Client: My target is a TfoX N-terminal domain-containing protein from Bacillaceae, possibly just one domain of it. The site is a mostly helical surface, and my binder is an antibody Fv.

Target: MEGTIERFESLRTELINHYEATKGSIFGHKGLKVQGKVFVFYNEPNIVVKLKSDDVVRALKLNGAKNFDPMGGKPMREWVEIPYGDHQQWFEYSLKGMAYVKSLLKK

Starting design: VH: QVQLVQSGAEVKKPGASVKVSCKASGYTFNESLMHWVRQAPGQGLEWMGEIIAKFGYANYNEKFKSRVTMTRDTSTSTVYMELSSLRSEDTAVYYCARSEKKGKKMLWGQGTTVTVSS VL: DIQMTQSPSSLSASVGDRVTITCRASQGKKSNRAWYQQKPGKAPKLLIYSASKLQTGVPSRFSGSGSGTDFTFTISSLQPEDIATYYCQQRDFLQWTFGQGTKLEIK

Backbone model:
Amino acid sequence: MEGTIERFESLRTELINHYEATKGSIFGHKGLKVQGKVFVFYNEPNIVVKLKSDDVVRALKLNGAKNFDPMGGKPMREWVEIPYGDHQQWFEYSLKGMAYVKSLLKK
Amino acid sequence: QVQLVQSGAEVKKPGASVKVSCKASGYTFNESLMHWVRQAPGQGLEWMGEIIAKFGYANYNEKFKSRVTMTRDTSTSTVYMELSSLRSEDTAVYYCARSEKKGKKMLWGQGTTVTVSS
Amino acid sequence: DIQMTQSPSSLSASVGDRVTITCRASQGKKSNRAWYQQKPGKAPKLLIYSASKLQTGVPSRFSGSGSGTDFTFTISSLQPEDIATYYCQQRDFLQWTFGQGTKLEIK
């Protein structure tokens, strides 16, 4: 899996270096925070990103993407798991997730 | 010796397109966040968008989104801005800029004059 | 959308005067605010970032401050070489916004 964790670490580095993201974790997964809230995390070999509803609809059109369902049977409506096969889209959706979570925190 | 060198001046007719280049030298291109900013004669600065060199992902100012495309070529350390459907109002100097350390440092190209006239 | 209102649009002052230029942003934070100097035929030059921090090599007569939606740029004692147009900027996530500019002239 030479590309999976390396791809996530690359996007993590870019989001931290160029934007407001900081390192974080959730449920033992490496992730990124904006203003203290996680917007994306690595769930090998995929990422899981929090998105507003119209971006959820768009992300679910990606091959193999699905709502995150860690317990089996209770999909989380705002969290989309995006497989490594779509890794070219990971950065775009991570930015969308960052924007969404940032928008929820204050006006 | 860190520089951003832009392509030369352009004269275009309304309806045409222009593609301005910005070549980086003296530092690592692949970790750059590059911006395009224009300035019409006697007017202020207007941000057009940005591109992340590593991923080739661009974010555009909504004003230009339908007409602008930003791309990069990592093998030549060059970013490009293409503006289509030109109008006389697009006459301006177009600058590329690199932000560094979350904008604590800025490096600007010399500017490219684009003149749109019939 | 972020709205930036910079005032005044032009200013005439004498050498040695204290000069103040103001910007009002509809939203945003101190960490996102910058001031630029631009001389005719030249690219803009960053003077101040994060509202109040001087860029390396910028004389100490330049300063920035601000709170909430308002921020200011001050030249404590105007020098002849300070003739330029000055721009405020806000660097929001995925959006840069510049003020309209202030043309500064010597009487």

Consultant: Every structure and outcome here is a computed prediction, untested by experiment. Numbering runs sequentially along each chain. Binder residues carry VH or VL, and the others are the target's.

Client: VH E31, in CDR-H1, makes a backbone hydrogen bond to H18. What's the likely effect of VH E31->D?

Consultant: Likely no real change, so the starting design remains the current lead. The bond persists, as one might expect when it comes from the backbone and only the side chain shortens.

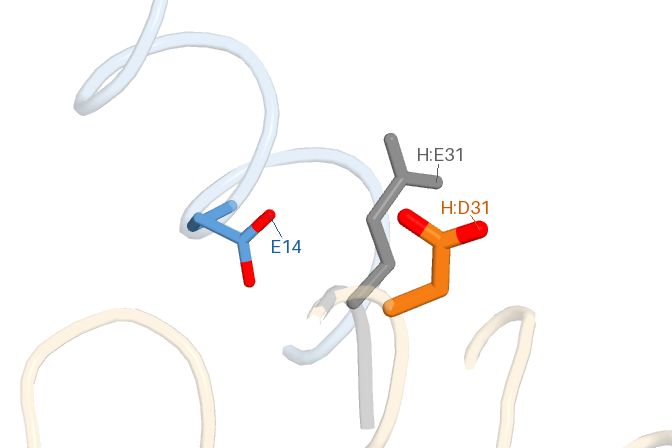
VH E31->D near E14, with the old side chain gray, the new one orange and target residues blue. Here and below, any dashes link polar atoms that lie close in one sampled model; some don't hold up in repeat predictions, and the text doesn't count them.

Client: VH L33, also in CDR-H1, rests against H18. If we swap in VH L33->Y, does the binder hold on any differently?

Consultant: Yes, it is predicted to lose much of its hold. This mutant has no reliable placement, so its contacts are unknown. Tyrosine may be too large for the space.

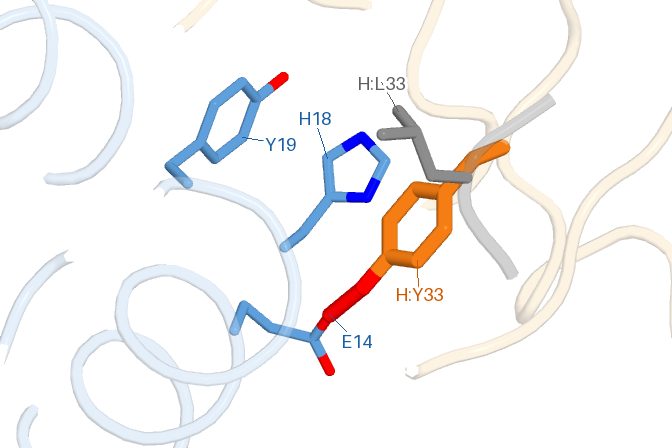
VH L33->Y with target E14, H18 and Y19.

Client: VL W96, in CDR-L3, has no stable contact with the target. VL W96->R: good idea or bad idea for binding?

Consultant: Good idea: predicted affinity rises, and this becomes the current lead. Arginine only grazes H18 and Y19, but VH K101 now lies against N17, VH K102 forms a backbone-to-backbone hydrogen bond with N17, and VL D92 makes a salt bridge with target K102. Removing the bulky ring may let neighboring loops settle.

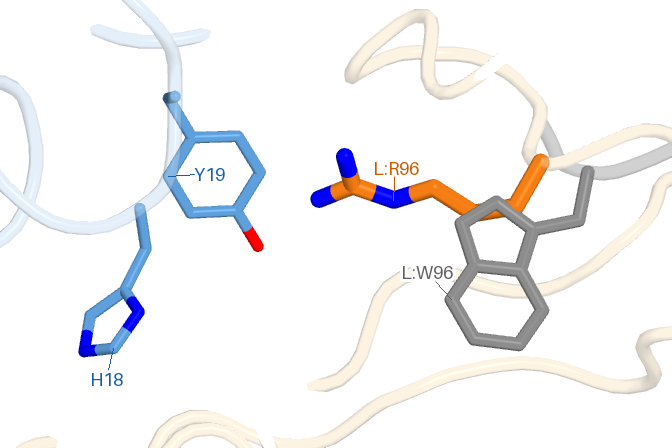
VL W96->R with target H18 and Y19.

Client: VH N59, in CDR-H2, just brushes Y19. Is VH N59->D a gain-of-affinity edit?

Consultant: No, it sharply reduces predicted affinity, leaving no dependable binding arrangement. The shape hardly changes, so the likely trouble is a negative charge that is costly to strip of water.

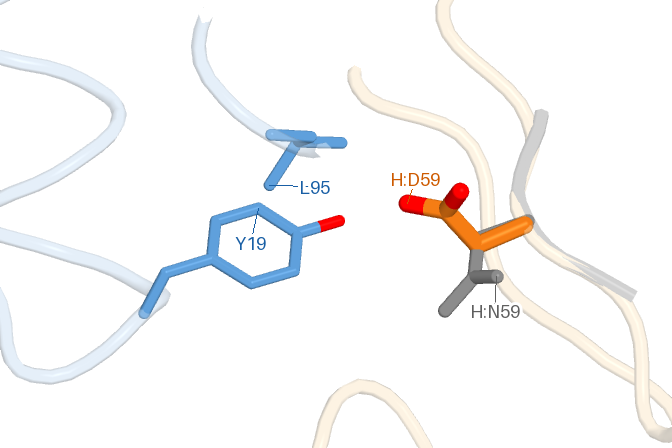
VH N59->D, overlaid on the earlier design's pose, with target Y19 and L95.

Client: Back to the leucine against H18. Is binding gained or reduced with VH L33->H?

Consultant: Reduced, in the prediction. Histidine hydrogen-bonds to E14 and touches H18 and Y19, but VH E50 loses its hydrogen bond to Y19. A rigid, polar ring probably fits less well than leucine, despite its added contacts.

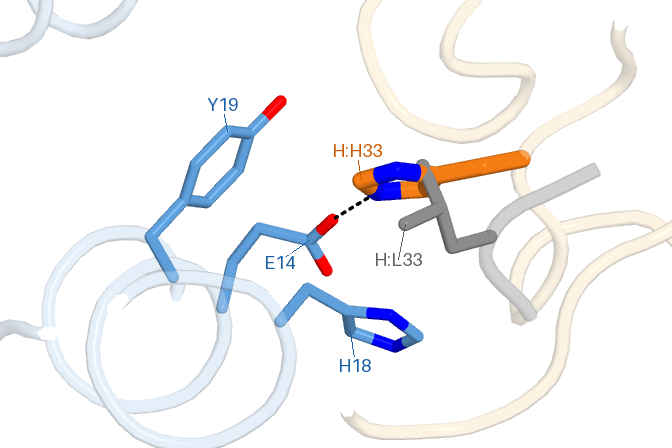
VH L33->H with target E14, H18 and Y19.

Client: VH K54, in CDR-H2, leans on E14. Rate VH K54->T: helps, hurts, or neutral?

Consultant: Neutral for predicted binding, so lysine stays. Threonine hydrogen-bonds to E14, perhaps trading one modest interaction for another.

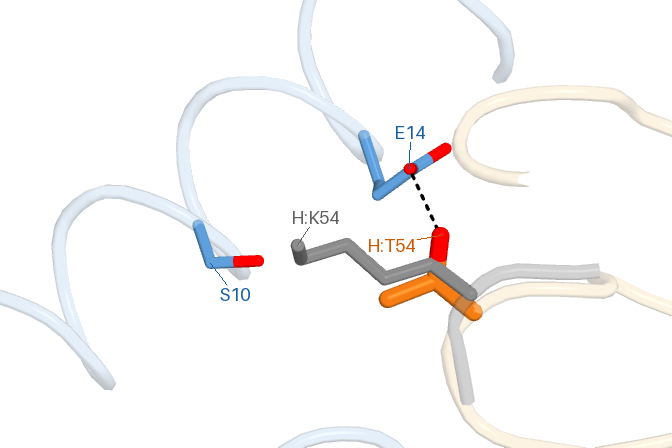
VH K54->T with target S10 and E14.

Client: What's the likely effect of VH L33->G, removing the side chain that meets H18?

Consultant: Likely a large loss in binding, with no trustworthy pose. Glycine offers no side-chain packing and loosens the backbone. Taken with tyrosine and histidine, this suggests the position needs a medium-sized nonpolar group.

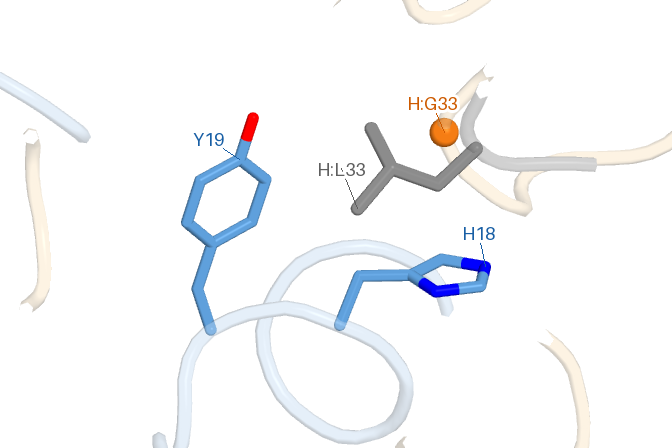
VH L33->G, overlaid on the earlier design's pose, with target H18 and Y19.

Client: VH E50, in CDR-H2, hydrogen-bonds to Y19. Does the VH E50->R mutant hold on any differently?

Consultant: Yes, its modelled hold is far weaker, and it finds no convincing position on the target. Glutamate can accept a hydrogen bond from a tyrosine hydroxyl, a role that the longer, positive arginine probably cannot fill.

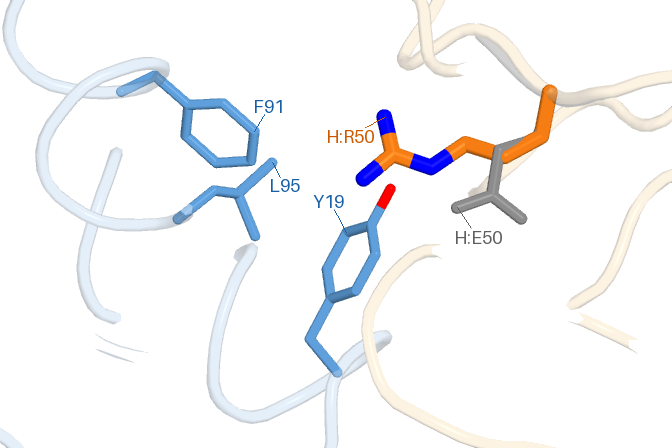
VH E50->R, overlaid on the earlier design's pose, with target Y19, F91 and L95.

Client: The current lead's VL R96 lightly touches H18 and Y19. Is VL R96->T a good idea or a bad one?

Consultant: Neither, really. Predicted binding holds steady, and arginine stays. Threonine makes no lasting contact, while VL L94 picks up Y19. The earlier gain therefore seems to come from losing tryptophan more than from adding a charge.

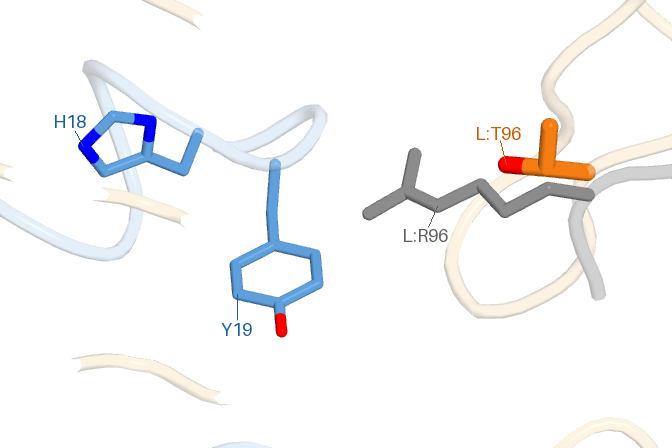
VL R96->T with target H18 and Y19.

Client: VH I52, in CDR-H2, sits against E14, Y19 and F91. Does VH I52->S raise affinity?

Consultant: Yes, computed affinity improves, making this the current lead. Serine hydrogen-bonds to E14, while VH Y57 gains a hydrogen bond to S10 and contacts with L11 and E14. In exchange, VH F55 leaves R7 and L11, and VH E31 loses its bond to H18. A small hydroxyl group likely suits the acidic E14 and lets the loop reseat.

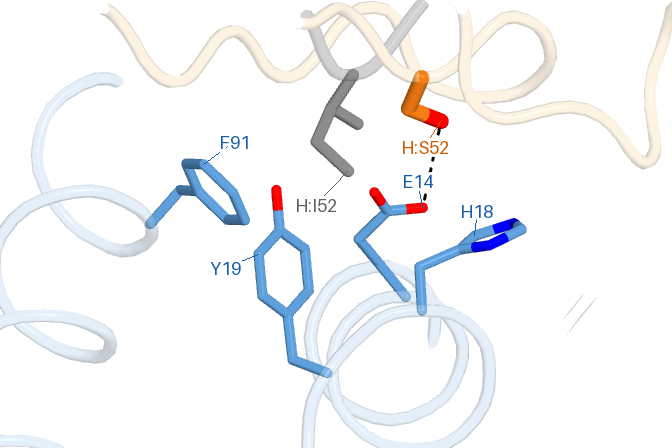
VH I52->S with target E14, H18, Y19 and F91.

Client: VL F93, in CDR-L3, lies against Y19, E20, M98 and A99. Is binding gained or reduced with VL F93->M?

Consultant: Neither; it's predicted to be about unchanged, and the edit isn't kept. Methionine covers the same residues plus target K102, apparently serving as another large nonpolar group.

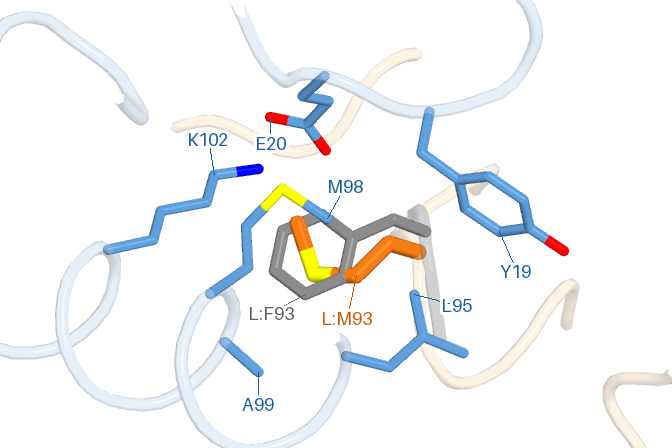
VL F93->M with target Y19, E20, L95, M98, A99 and K102.

Client: For that same phenylalanine and patch, rate VL F93->S: helps, hurts, or neutral?

Consultant: It helps predicted binding and joins the current lead. Serine itself has no firm contact, but VL D92 gains a backbone hydrogen bond to target K102 and no longer sits near the like-charged E20. VH F55 also gains a backbone hydrogen bond to E14. Shedding bulk, which methionine retains, may allow a better overall fit.

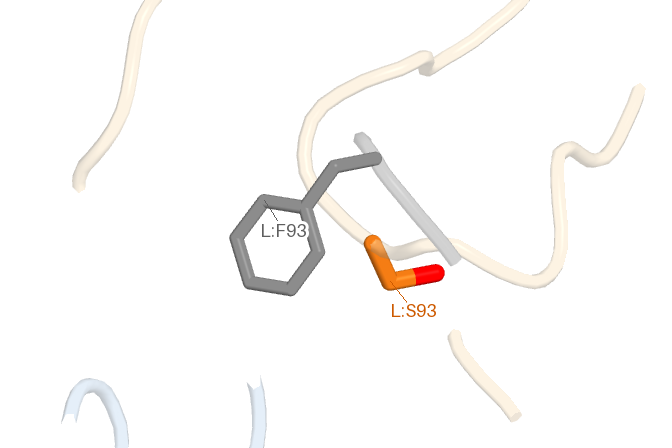
VL F93->S, with the old binder overlaid on the new pose and no target residue near enough to draw.

Client: VH F55, in CDR-H2, now touches S10, T13 and E14, besides making that backbone bond. What's the likely effect of VH F55->L?

Consultant: Likely a loss in binding. Leucine still meets S10 and E14, but the T13 contact and backbone bond disappear, and VH Y57 lets go of S10. The flat ring probably braces this loop along the helix.

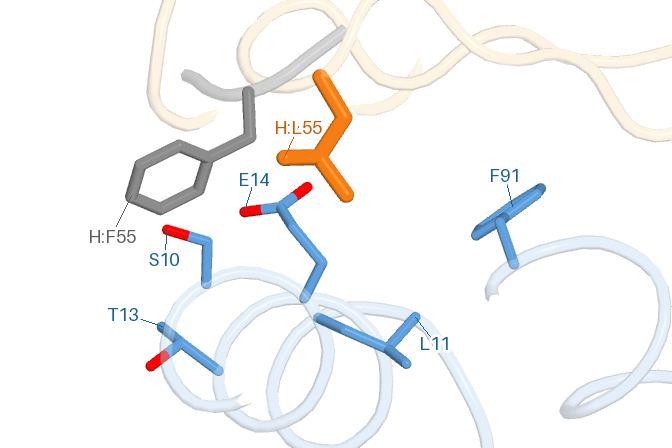
VH F55->L with target S10, L11, T13, E14 and F91.

Client: VL Q27, in CDR-L1, has no persistent target contact. With VL Q27->V, does the binder hold on any differently?

Consultant: Not really; the expected hold is the same, and glutamine stays. Valine doesn't engage the target either, which likely explains it.

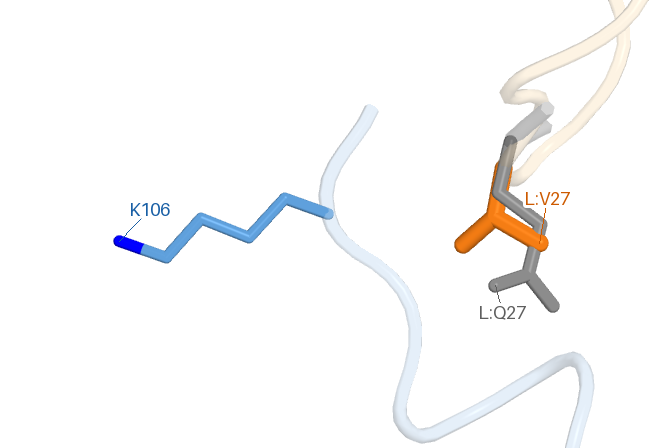
VL Q27->V with target K106.

Client: In the current lead, VH N59 rests on L95. VH N59->S: good idea or bad?

Consultant: Bad idea; predicted binding drops. Serine only skims Y19 and L95, and VL L94 loses M98. Given the aspartate result too, this spot seems to need both asparagine's reach and its neutrality.

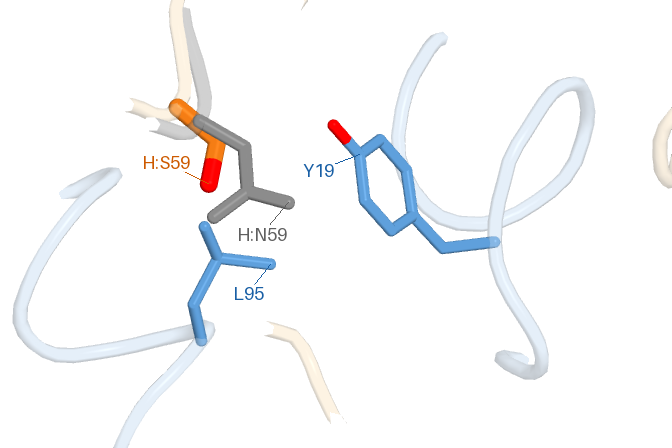
VH N59->S with target Y19 and L95.

Client: VH S32, in CDR-H1, scarcely reaches H18. Is VH S32->Y a gain-of-affinity edit?

Consultant: No, it lowers computed affinity. Tyrosine's contact with H18 is also marginal, while VH F55 loses its packing and backbone bond with E14, and VL L94 loses M98. The added bulk may shift the binder without offering anything in return.

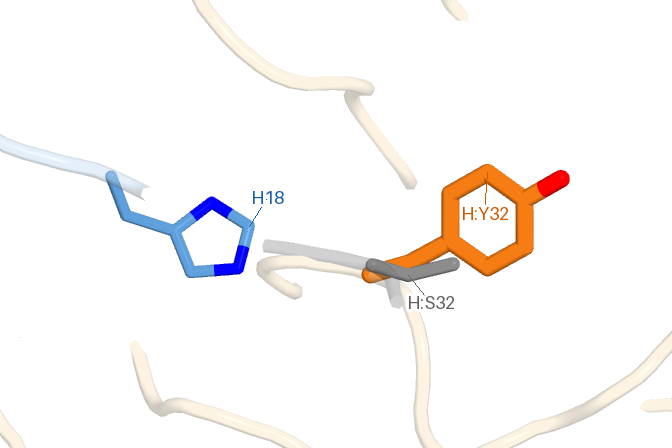
VH S32->Y with target H18.

Client: VL L94, in CDR-L3, nestles against Y19, L95 and M98. Is binding gained or reduced with VL L94->F?

Consultant: Neither, by the prediction, so leucine stays. Phenylalanine adds E20 and A99, but VL D92 is near E20 again, and VH S52 and VH F55 lose contacts with E14. The gains and losses plausibly cancel.

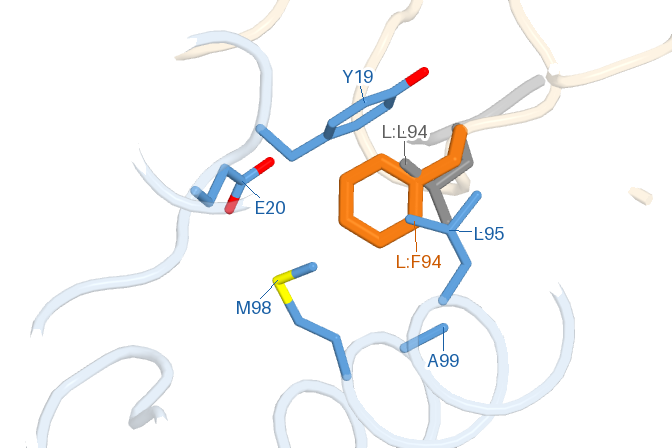
VL L94->F with target Y19, E20, L95, M98 and A99.

Client: VH S52 both touches and hydrogen-bonds to E14. Rate VH S52->Q: helps, hurts, or neutral?

Consultant: It hurts predicted binding badly. Glutamine touches E14 without the hydrogen bond, VH F55 loses T13 and its backbone bond to E14, and VH Y57 stops packing against S10. Like isoleucine, glutamine is probably too large to let the loop sit well, so polarity alone seems insufficient.

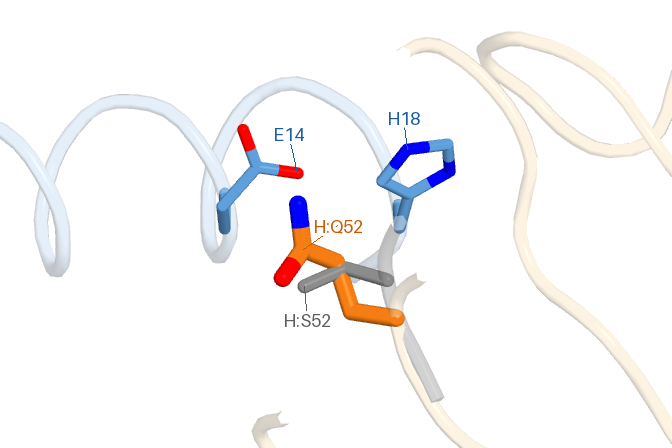
VH S52->Q with target E14 and H18.

Client: Which design comes out best overall?

Consultant: The one carrying VL W96->R, VH I52->S and VL F93->S. It is predicted to bind far better than the start, and its interface is modelled with confidence.

Final design: VH: QVQLVQSGAEVKKPGASVKVSCKASGYTFNESLMHWVRQAPGQGLEWMGEISAKFGYANYNEKFKSRVTMTRDTSTSTVYMELSSLRSEDTAVYYCARSEKKGKKMLWGQGTTVTVSS VL: DIQMTQSPSSLSASVGDRVTITCRASQGKKSNRAWYQQKPGKAPKLLIYSASKLQTGVPSRFSGSGSGTDFTFTISSLQPEDIATYYCQQRDSLQRTFGQGTKLEIK

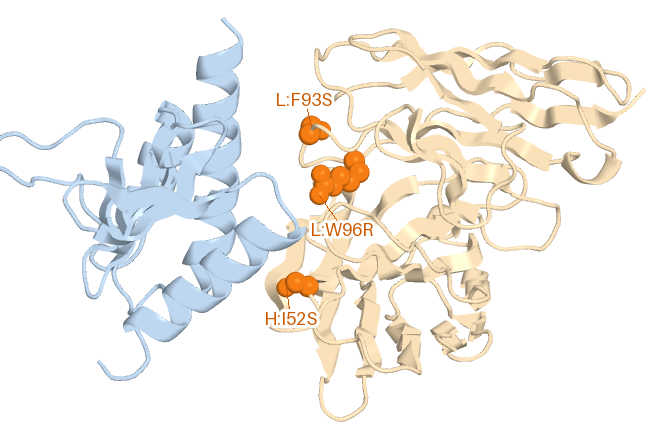
The whole final complex, with the target pale blue, the binder pale orange and side chains that differ from the start as orange spheres.

Client: So what does this target want from a binder?

Consultant: The predictions favor an interface carried largely by CDR-H2, with a small hydrogen-bonding side chain at VH 52 facing E14 and an aromatic ring at VH 55 along S10, T13 and E14. They also favor glutamate at VH 50 for Y19, neutral asparagine at VH 59 against L95, and leucine at VH 33 against H18. At VL 94, either leucine or phenylalanine covers Y19, L95 and M98.

VH Y57 contacts S10, L11, E14 and F91, VH K101 meets N17, framework VH K65 forms a salt bridge with E92, and VL D92 bonds to target K102, though no mutant tests these four.

The predictions argue against bulk at VH 32, VH 52, VL 93 and VL 96, and against a ring or glycine at VH 33. They also disfavor arginine at VH 50 and an acidic or shorter residue at VH 59. Here, a side chain that touches less of the target can be the better choice, apparently by letting its neighbors fit.